# Shaping a minibinder for ribosome-binding factor A

The binder covers a helix of ribosome-binding factor A from Chlamydiota, where a stripe of hydrophobic side chains runs between charged ones. Nearby lie the target's beta strands and loops.

Target sequence: MKDKRVKRLNSLLREVISEVLQKDVKNPHIVKLTTITDVEMTADGRYAKVFITVIGTKEEEKDTLDALNQAAGFISVNAAKKVVLRYFPTLEFKLDTSLEKHMKIDKILTNIKKEKEKEKQKKSSDEPDE

Starting binder, 76 residues in four helices: SEELRLFIYRIVKGLFDAYAEKTRDPRFIRELERYRRSLRGASIEWMRELLFPFVRLFGGDFLDFIEEYVKEALRQ

The two are predicted to dock like this:
């Protein structure tokens, strides 16, 4: 189960890293239409995966990802200045895959169907045959 | 089934409004306004079609909210 503190920190990190990308990072290899869609910090707070979406060609996408990871230290230093955290995590940038989100949505919907079927079976199992 | 259809109707009606109120994100509110009349769905397929674009636009925070909202609703 996810720690509620970790979820709040993930949202904070997304905001401050996004601000640093918009205001402090001046790299021509980073496409302006780069959006942080999610942050996943480890439970100990030492590492964070930063998921991005890039609107551009596949080559622009690769170049942006590489440039962000090369600049991870700079981004971390500047983001740390904008928040009150004891330890700012080491950042790794990843491409956001829509397939993973689609699979999670489908899992949620499947669970709804399963739980509602379970309620029906539970009612009909009140009559044992023997 | 009638129970599934009613559950979907209740979830769709409440989920988007609850997230809009929690976050007060103007982008989310604008997109919700564009889809307002569609929030009366009653099928799993309709619910999926509505959720995909919002999760694509608003990311893992919204997806986490959906998961918790549905989990809570299933317990009632």
């Amino acid at each position: 189960m996810k720690d509620k503190r970790v979820k709040r920190l993930n949202s904070l990190l997304r905001e401050v890293i996004s601000e640093v990308l918009q205001k402090d990072v001046k790299n021509p290899h980073i496409v302006k239409l780069t959006t942080i869609t999610d942050v996943e910090m480890t439970a100990d707070g030492r590492y964070a995966k930063v998921f991005i979406t890039v609107i551009g060609t596949k080559e622009e996408e690769k170049d942006t990802l590489d440039a962000l990871n090369q600049a991870a230290g700079f981004i971390s230093v500047n983001a740390a200045k904008k928040v009150v955290l004891r330890y700012f995590p080491t950042l790794e940038f990843k491409l956001d895959t829509s397939l993973e989100k689609h699979m999670k949505i489908d899992k949620i919907l499947t669970n709804i169907k399963k739980e509602k079927e379970k309620e029906k079976q539970k009612k009909s199992s009140d009559e044992p045959d023997e | 089934s009638e129970e599934l259809r009613l559950f979907i109707y209740r979830i769709v009606k409440g989920l988007f409004d609850a997230y809009a109120e929690k976050t007060r994100d103007p982008r989310f509110i604008r997109e919700l306004e564009r889809y307002r009349r569609s929030l009366r769905g009653a099928s799993i397929e309709w619910m999926r079609e509505l959720l995909f674009p919002f999760v694509r636009l608003f990311g893992g925070d919204f997806l986490d909210f959906i998961e918790e909202y549905v989990k809570e609703a299933l317990r009632q």

All structures and binding effects here are computed, and none comes from an experiment. Each variant makes substitutions in the running best binder and is compared with it.

## Along the target helix

Problem: Binder Arg48, on helix 3, forms a salt bridge with target Asp106 and rests against Leu109. What does R48M do?

Solution: Predicted affinity decreases, and the variant cannot be placed reliably. Methionine keeps a long nonpolar chain but has no charge, so losing the salt bridge is the likely cost.

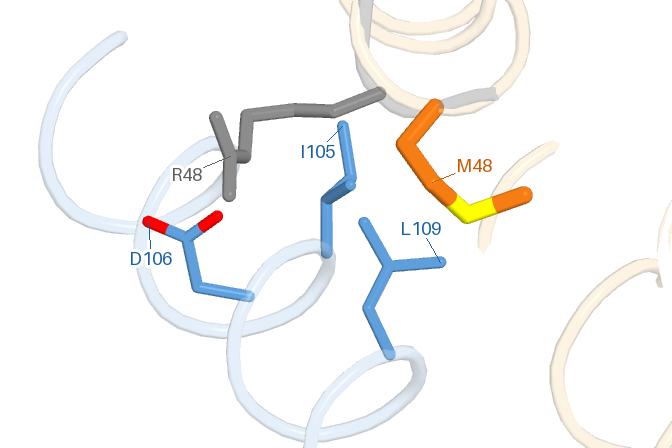
R48M overlaid on the earlier pose, with the old side chain gray, the new one orange, and target Ile105, Asp106 and Leu109 blue. Throughout, dashed lines are the polar contacts of just the one model drawn; the description keeps to bonds found in a majority of the models.

Problem: Binder Met47 lies against target Leu109 and Ile112, while binder Phe16 and Leu32 make no lasting contact. How do F16L, L32Y and M47F fare?

Solution: The variant underperforms in silico, with no dependable pose. A rigid ring may fit the stripe less well than flexible methionine, though the other substitutions could disturb the binder's fold.

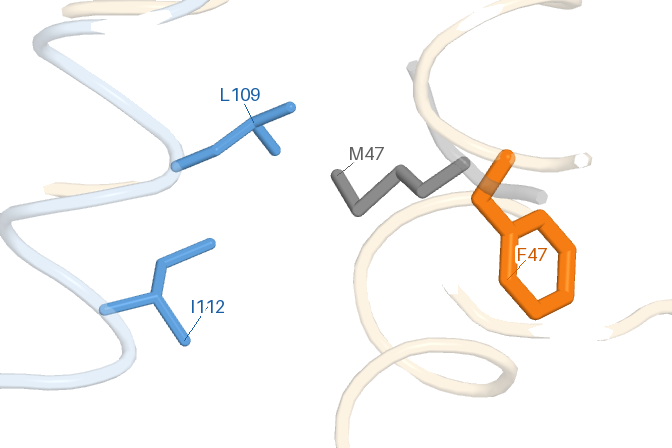
M47F overlaid on the earlier pose, beside target Leu109 and Ile112.

Problem: R37P, M47H and D61E replace the noncontacting Arg37, the same Met47, and Asp61, which pairs with target Arg14. What follows?

Solution: The combination is predicted to be deleterious, and its placement is uncertain. Proline may disrupt binder helix 2, and histidine may be too polar for the stripe.

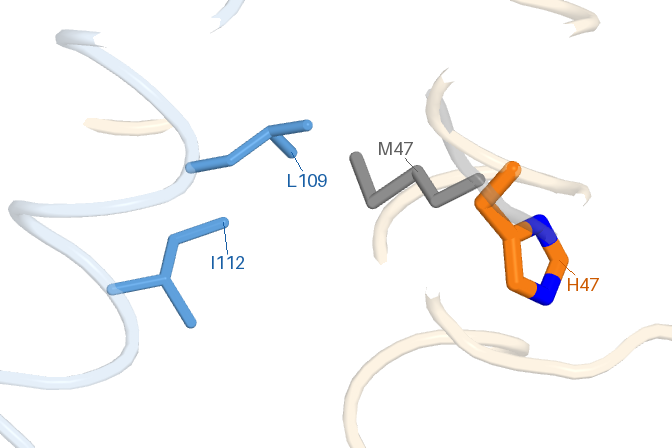
M47H overlaid on the earlier pose, near target Leu109 and Ile112.

## Helix 3 and its neighbours

Problem: Pro53, in binder helix 3, has no steady partner on the target. What is the effect of P53I?

Solution: Predicted affinity increases greatly, and this becomes the running best. Ile53 packs against target Thr35, Thr53 and Ile55. The pose shifts, bringing binder Leu4 to target Lys113 while binder Ile44 loses its packing. Removing proline probably steadies the helix, and isoleucine adds a nonpolar surface suited to these branched side chains.

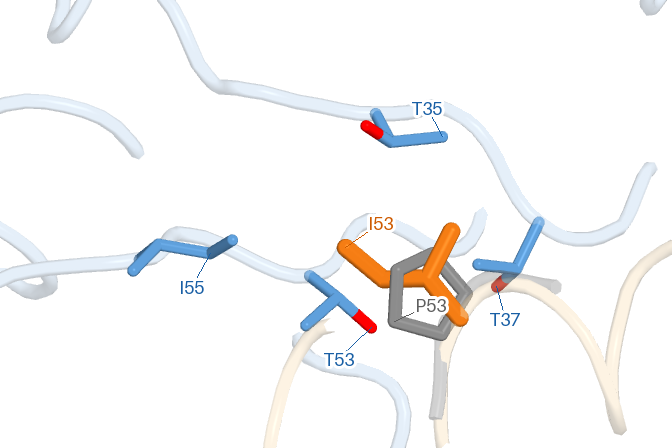
P53I with target Thr35, Thr37, Thr53 and Ile55, the old binder overlaid on the new pose.

Problem: Binder Arg56 now forms salt bridges with target Asp38 and Asp96. Binder Phe7 meets target Ile112 and Lys116, and binder Leu63 meets target Lys104. What happens with F7L, R56Y and L63I?

Solution: The variant comes out far behind in the prediction, without a reliable pose. Tyrosine cannot balance the aspartates' charge, a plausible cause, although the other substitutions may contribute.

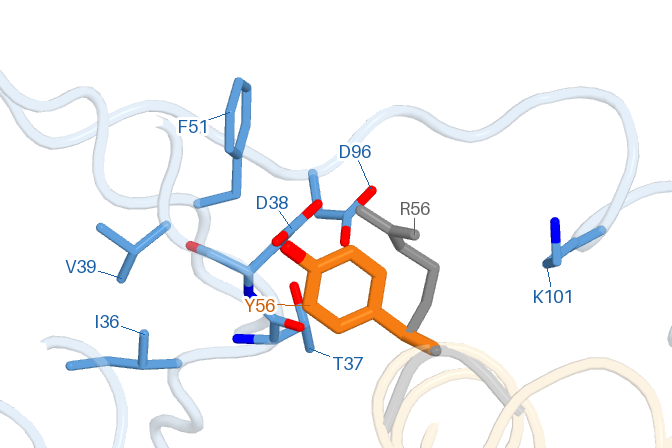
R56Y overlaid on the earlier pose, near target Thr37, Asp38 and Asp96.

Problem: F7E, M47F and R56Q alter the same Phe7 and Arg56, plus Met47, which no longer holds a target contact. How does this set compare?

Solution: It is expected to reduce affinity. Gln56 hydrogen-bonds to target Asp96 and Lys101, while Glu7 and Phe47 find no steady partner. The hydrogen bonds probably cannot repay the lost salt bridges and aromatic packing.

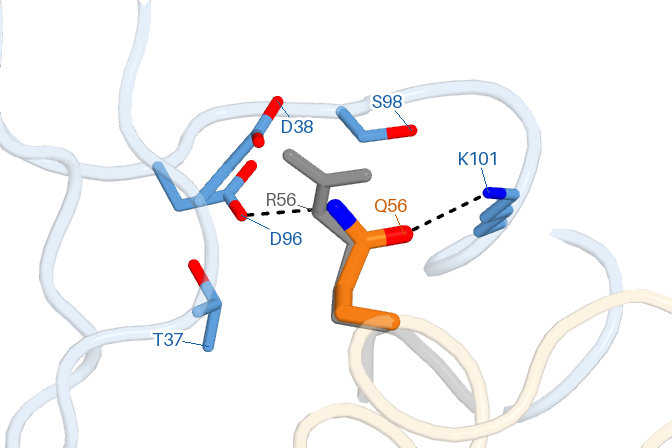
R56Q with target Thr37, Asp38, Asp96 and Lys101.

Problem: Binder Phe16 has no steady contact, Ser38 grazes target Leu33, and binder Ile66 leans on target Ile108. What comes of F16L, S38D and I66A?

Solution: The set is predicted to be neutral and is not kept. Leu16 and Asp38 behave like their predecessors, and Ala66 only brushes target Ile108. That packing may be dispensable, or offset by new contacts such as binder Val55 against target Ile105.

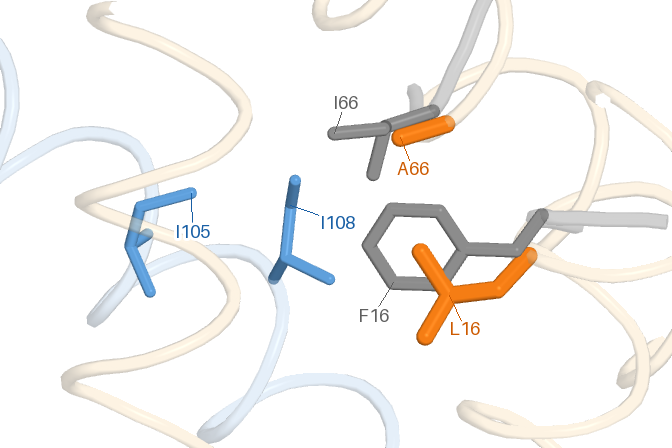
I66A and F16L, with target Ile105 and Ile108.

Problem: F7W, R48H and V55Q change Phe7, on target Ile112 and Lys116; Arg48, paired with target Asp106; and Val55, against target Lys101. Which way does the prediction move?

Solution: The variant underperforms in silico. Trp7 keeps Lys116 but loses Ile112, His48 trades the salt bridge for a hydrogen bond, and Gln55 still meets Lys101. Either loss could explain the result.

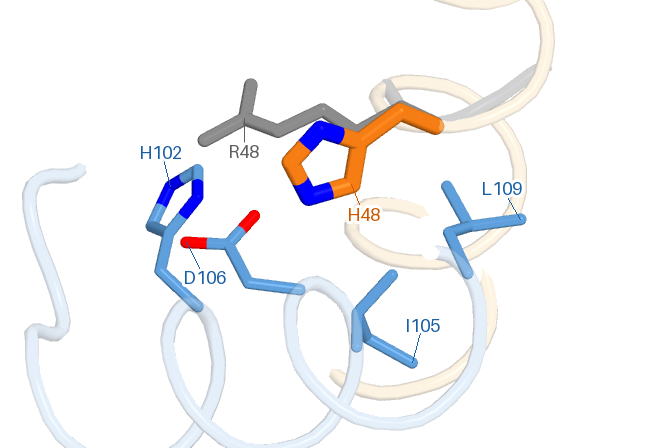
R48H with target His102, Ile105, Asp106 and Leu109.

Problem: Binder Ile11 touches target Ile112, and binder Phe52 sits among target Thr53, Asp96, Ser98, Lys101 and His102. What do I11M and F52V do?

Solution: The pair comes out ahead in the prediction and is carried forward. Met11 only skims Ile112, while Val52 meets target Leu99, His102 and Ile105. Binder Arg48 gains a hydrogen bond to the backbone of target Glu100. The smaller valine may let helix 3 settle differently, but neither substitution is tested alone.

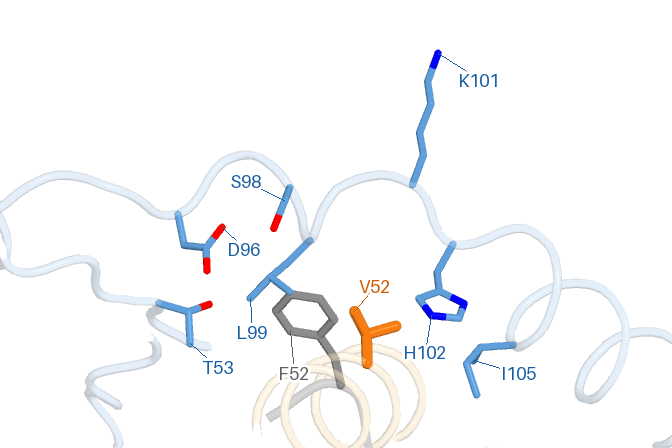
F52V with target Asp96, Leu99, His102 and Ile105.

## Across the strands and loops

Problem: Binder Arg34 hydrogen-bonds to target Thr35 and the backbone of Lys32 and Thr34. Binder Leu50 grazes target Ile55, and binder Arg56 bridges the aspartates. What about R34Y, L50F and R56W?

Solution: Predicted affinity decreases sharply, and no trustworthy pose emerges. Bulky aromatic rings probably cannot reproduce the arginines' polar network.

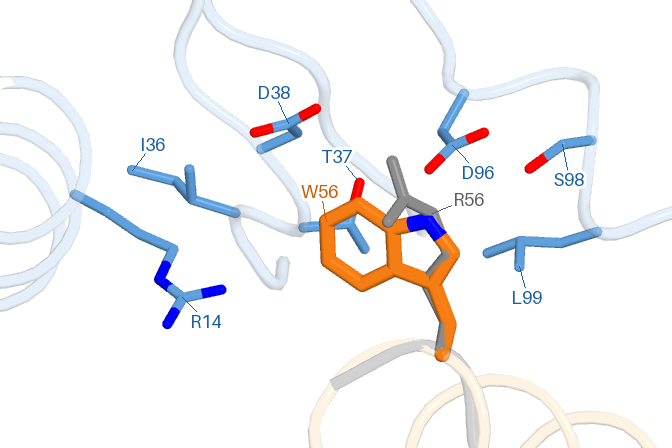
R56W overlaid on the earlier pose, near target Thr37, Asp38, Asp96 and Leu99.

Problem: E3Q, R56Y and I66F replace Glu3, which skims target Lys116 and Lys120; the aspartate-bound Arg56; and Ile66, on target Ile108. What is the result?

Solution: The set is predicted to be strongly deleterious, with its placement unresolved. Lost charge at position 56 is again a suspect, though Phe66 might also crowd the interface.

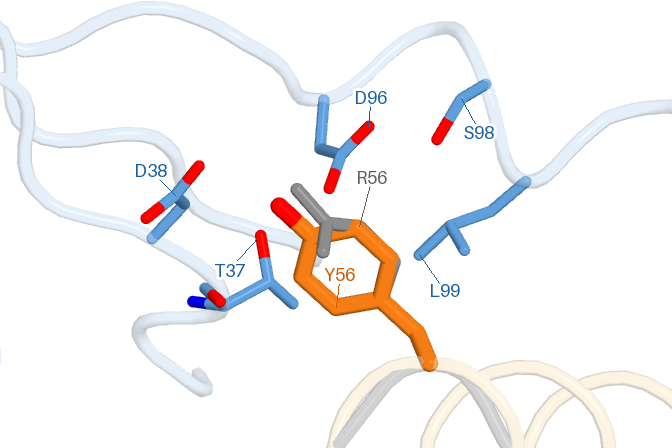
R56Y overlaid on the earlier pose, beside target Asp38, Asp96 and Leu99.

Problem: Binder Trp46 covers target Leu33 and Ile55, binder Glu49 also touches Ile55, and binder Ile66 meets target Ile108. How do W46F, E49K and I66A fare?

Solution: The variant outperforms the running best in silico and replaces it. Phe46 keeps both partners, Lys49 adds hydrogen bonds to target Thr53 and the Val54 backbone, and Ala66 scarcely reaches Ile108. Lysine's long reach and hydrogen-bond donor may account for the gain, though its share is not isolated.

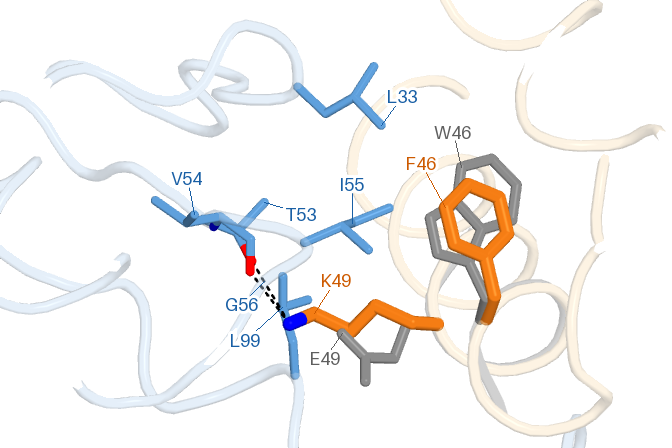
E49K and W46F with target Leu33, Thr53, Val54 and Ile55.

Problem: Binder Glu3 brushes target Lys116, binder Arg34 retains its hydrogen bonds, and binder Val70 contacts target Ile108 and Ile112. What do E3Q, R34H and V70F change?

Solution: Predicted affinity is about the same, and the running best stays. Gln3 and Phe70 keep the same partners, while His34 bonds only to the backbone of target Lys32. New packing elsewhere may compensate, or the lost bonds may matter little.

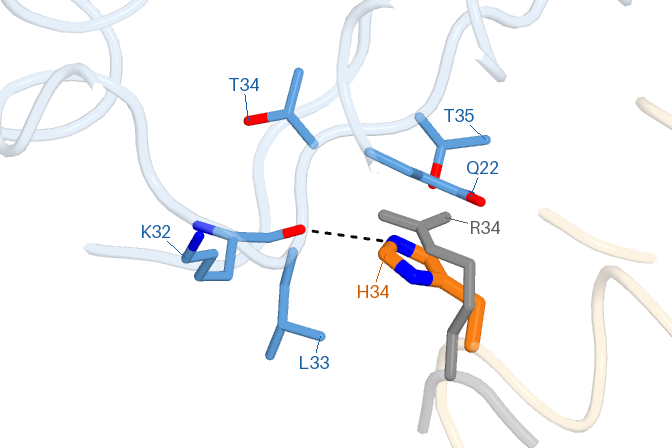
R34H with target Lys32, Thr34 and Thr35.

## The target helix from end to end

Problem: F7Q, I44D and V70Y affect Phe7, on target Ile112 and Lys116; Ile44, just reaching target Lys113; and Val70, on target Ile108 and Ile112. What happens?

Solution: They are expected to reduce affinity greatly. Asp44 gains a salt bridge with Lys113 and Tyr70 keeps both isoleucines, but Gln7 loses Ile112. An added charge pair probably cannot replace hydrophobic cover of the stripe.

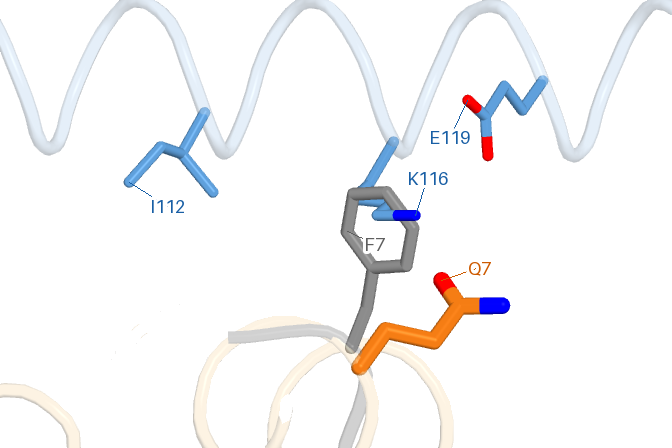
F7Q with target Ile112, Lys116 and Glu119.

Problem: Binder Val55 touches target Ile105, binder Arg56 holds both aspartates, and binder Leu63 meets target His102 and Lys104. Where do V55T, R56V and L63F land?

Solution: They come out far behind in the prediction. Thr55 makes only glancing contact, and Phe63 spreads over target Lys104, Ile105 and Ile108. Val56 retains target Thr37 and Leu99 without the salt bridges, again suggesting that charge matters here.

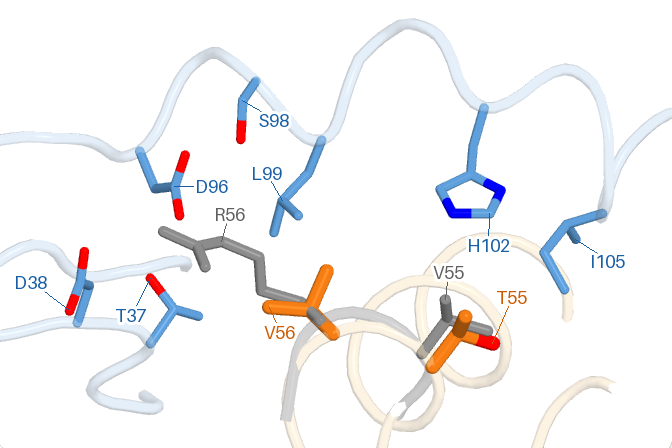
R56V and V55T with target Asp38, Asp96, Leu99 and Ile105.

Problem: Binder Met11 rests on target Ile112, binder Val52 meets target Leu99, His102 and Ile105, and binder Gly60 has no steady contact. What do M11I, V52F and G60D bring?

Solution: The set is predicted to be beneficial and is kept. Ile11 retains Ile112, Phe52 returns to target Asp96, Ser98, Lys101 and His102, and Asp60 forms a salt bridge with Lys101. Binder Lys49 also pairs with target Glu61. Since two substitutions undo an earlier favorable pair, Asp60 plausibly contributes, but the surrounding sequence has changed too.

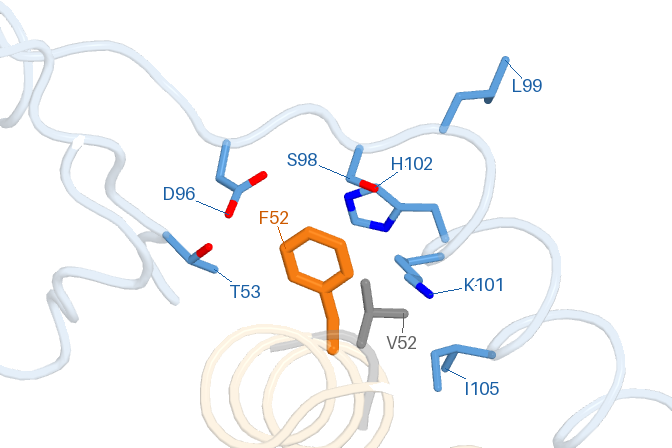
V52F with target Asp96, Ser98, Lys101 and His102.

## What this target wants

The best design overall carries W46F, E49K, P53I, G60D and I66A. It far outperforms the start in silico, with a confidently modelled interface.

Final sequence: SEELRLFIYRIVKGLFDAYAEKTRDPRFIRELERYRRSLRGASIEFMRKLLFIFVRLFGDDFLDFAEEYVKEALRQ

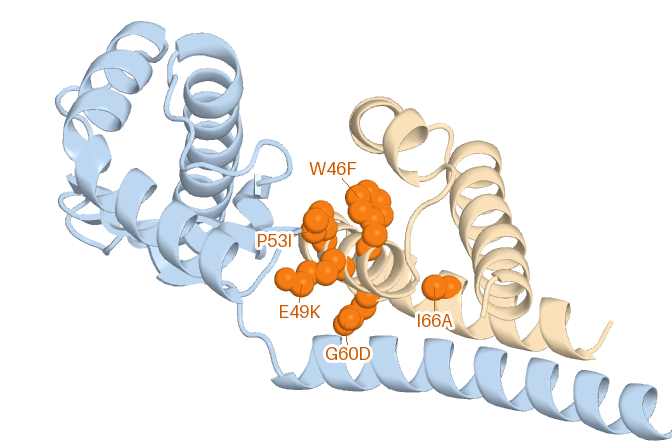
The final complex, with the target pale blue, the binder pale orange, and side chains that differ from the start as orange spheres.

The predictions favor an interface centred on binder helix 3, with matched charges: Arg56 for target Asp38 and Asp96, and Arg48 for target Asp106. Less directly, they support Lys49 near target Glu61 and Asp60 near target Lys101.

They also favor hydrophobic cover, with binder Ile53 on the target strands, Phe46 on the adjoining loops, and Phe7, Ile11 and Val70 around target Ile112. Binder position 52 accommodates valine or phenylalanine depending on context, and position 66 can be small.

The predictions argue against proline at binder position 53 and against removing the charge at 48. Every variant replacing Arg56 or Phe7 also falls behind, although always alongside other substitutions.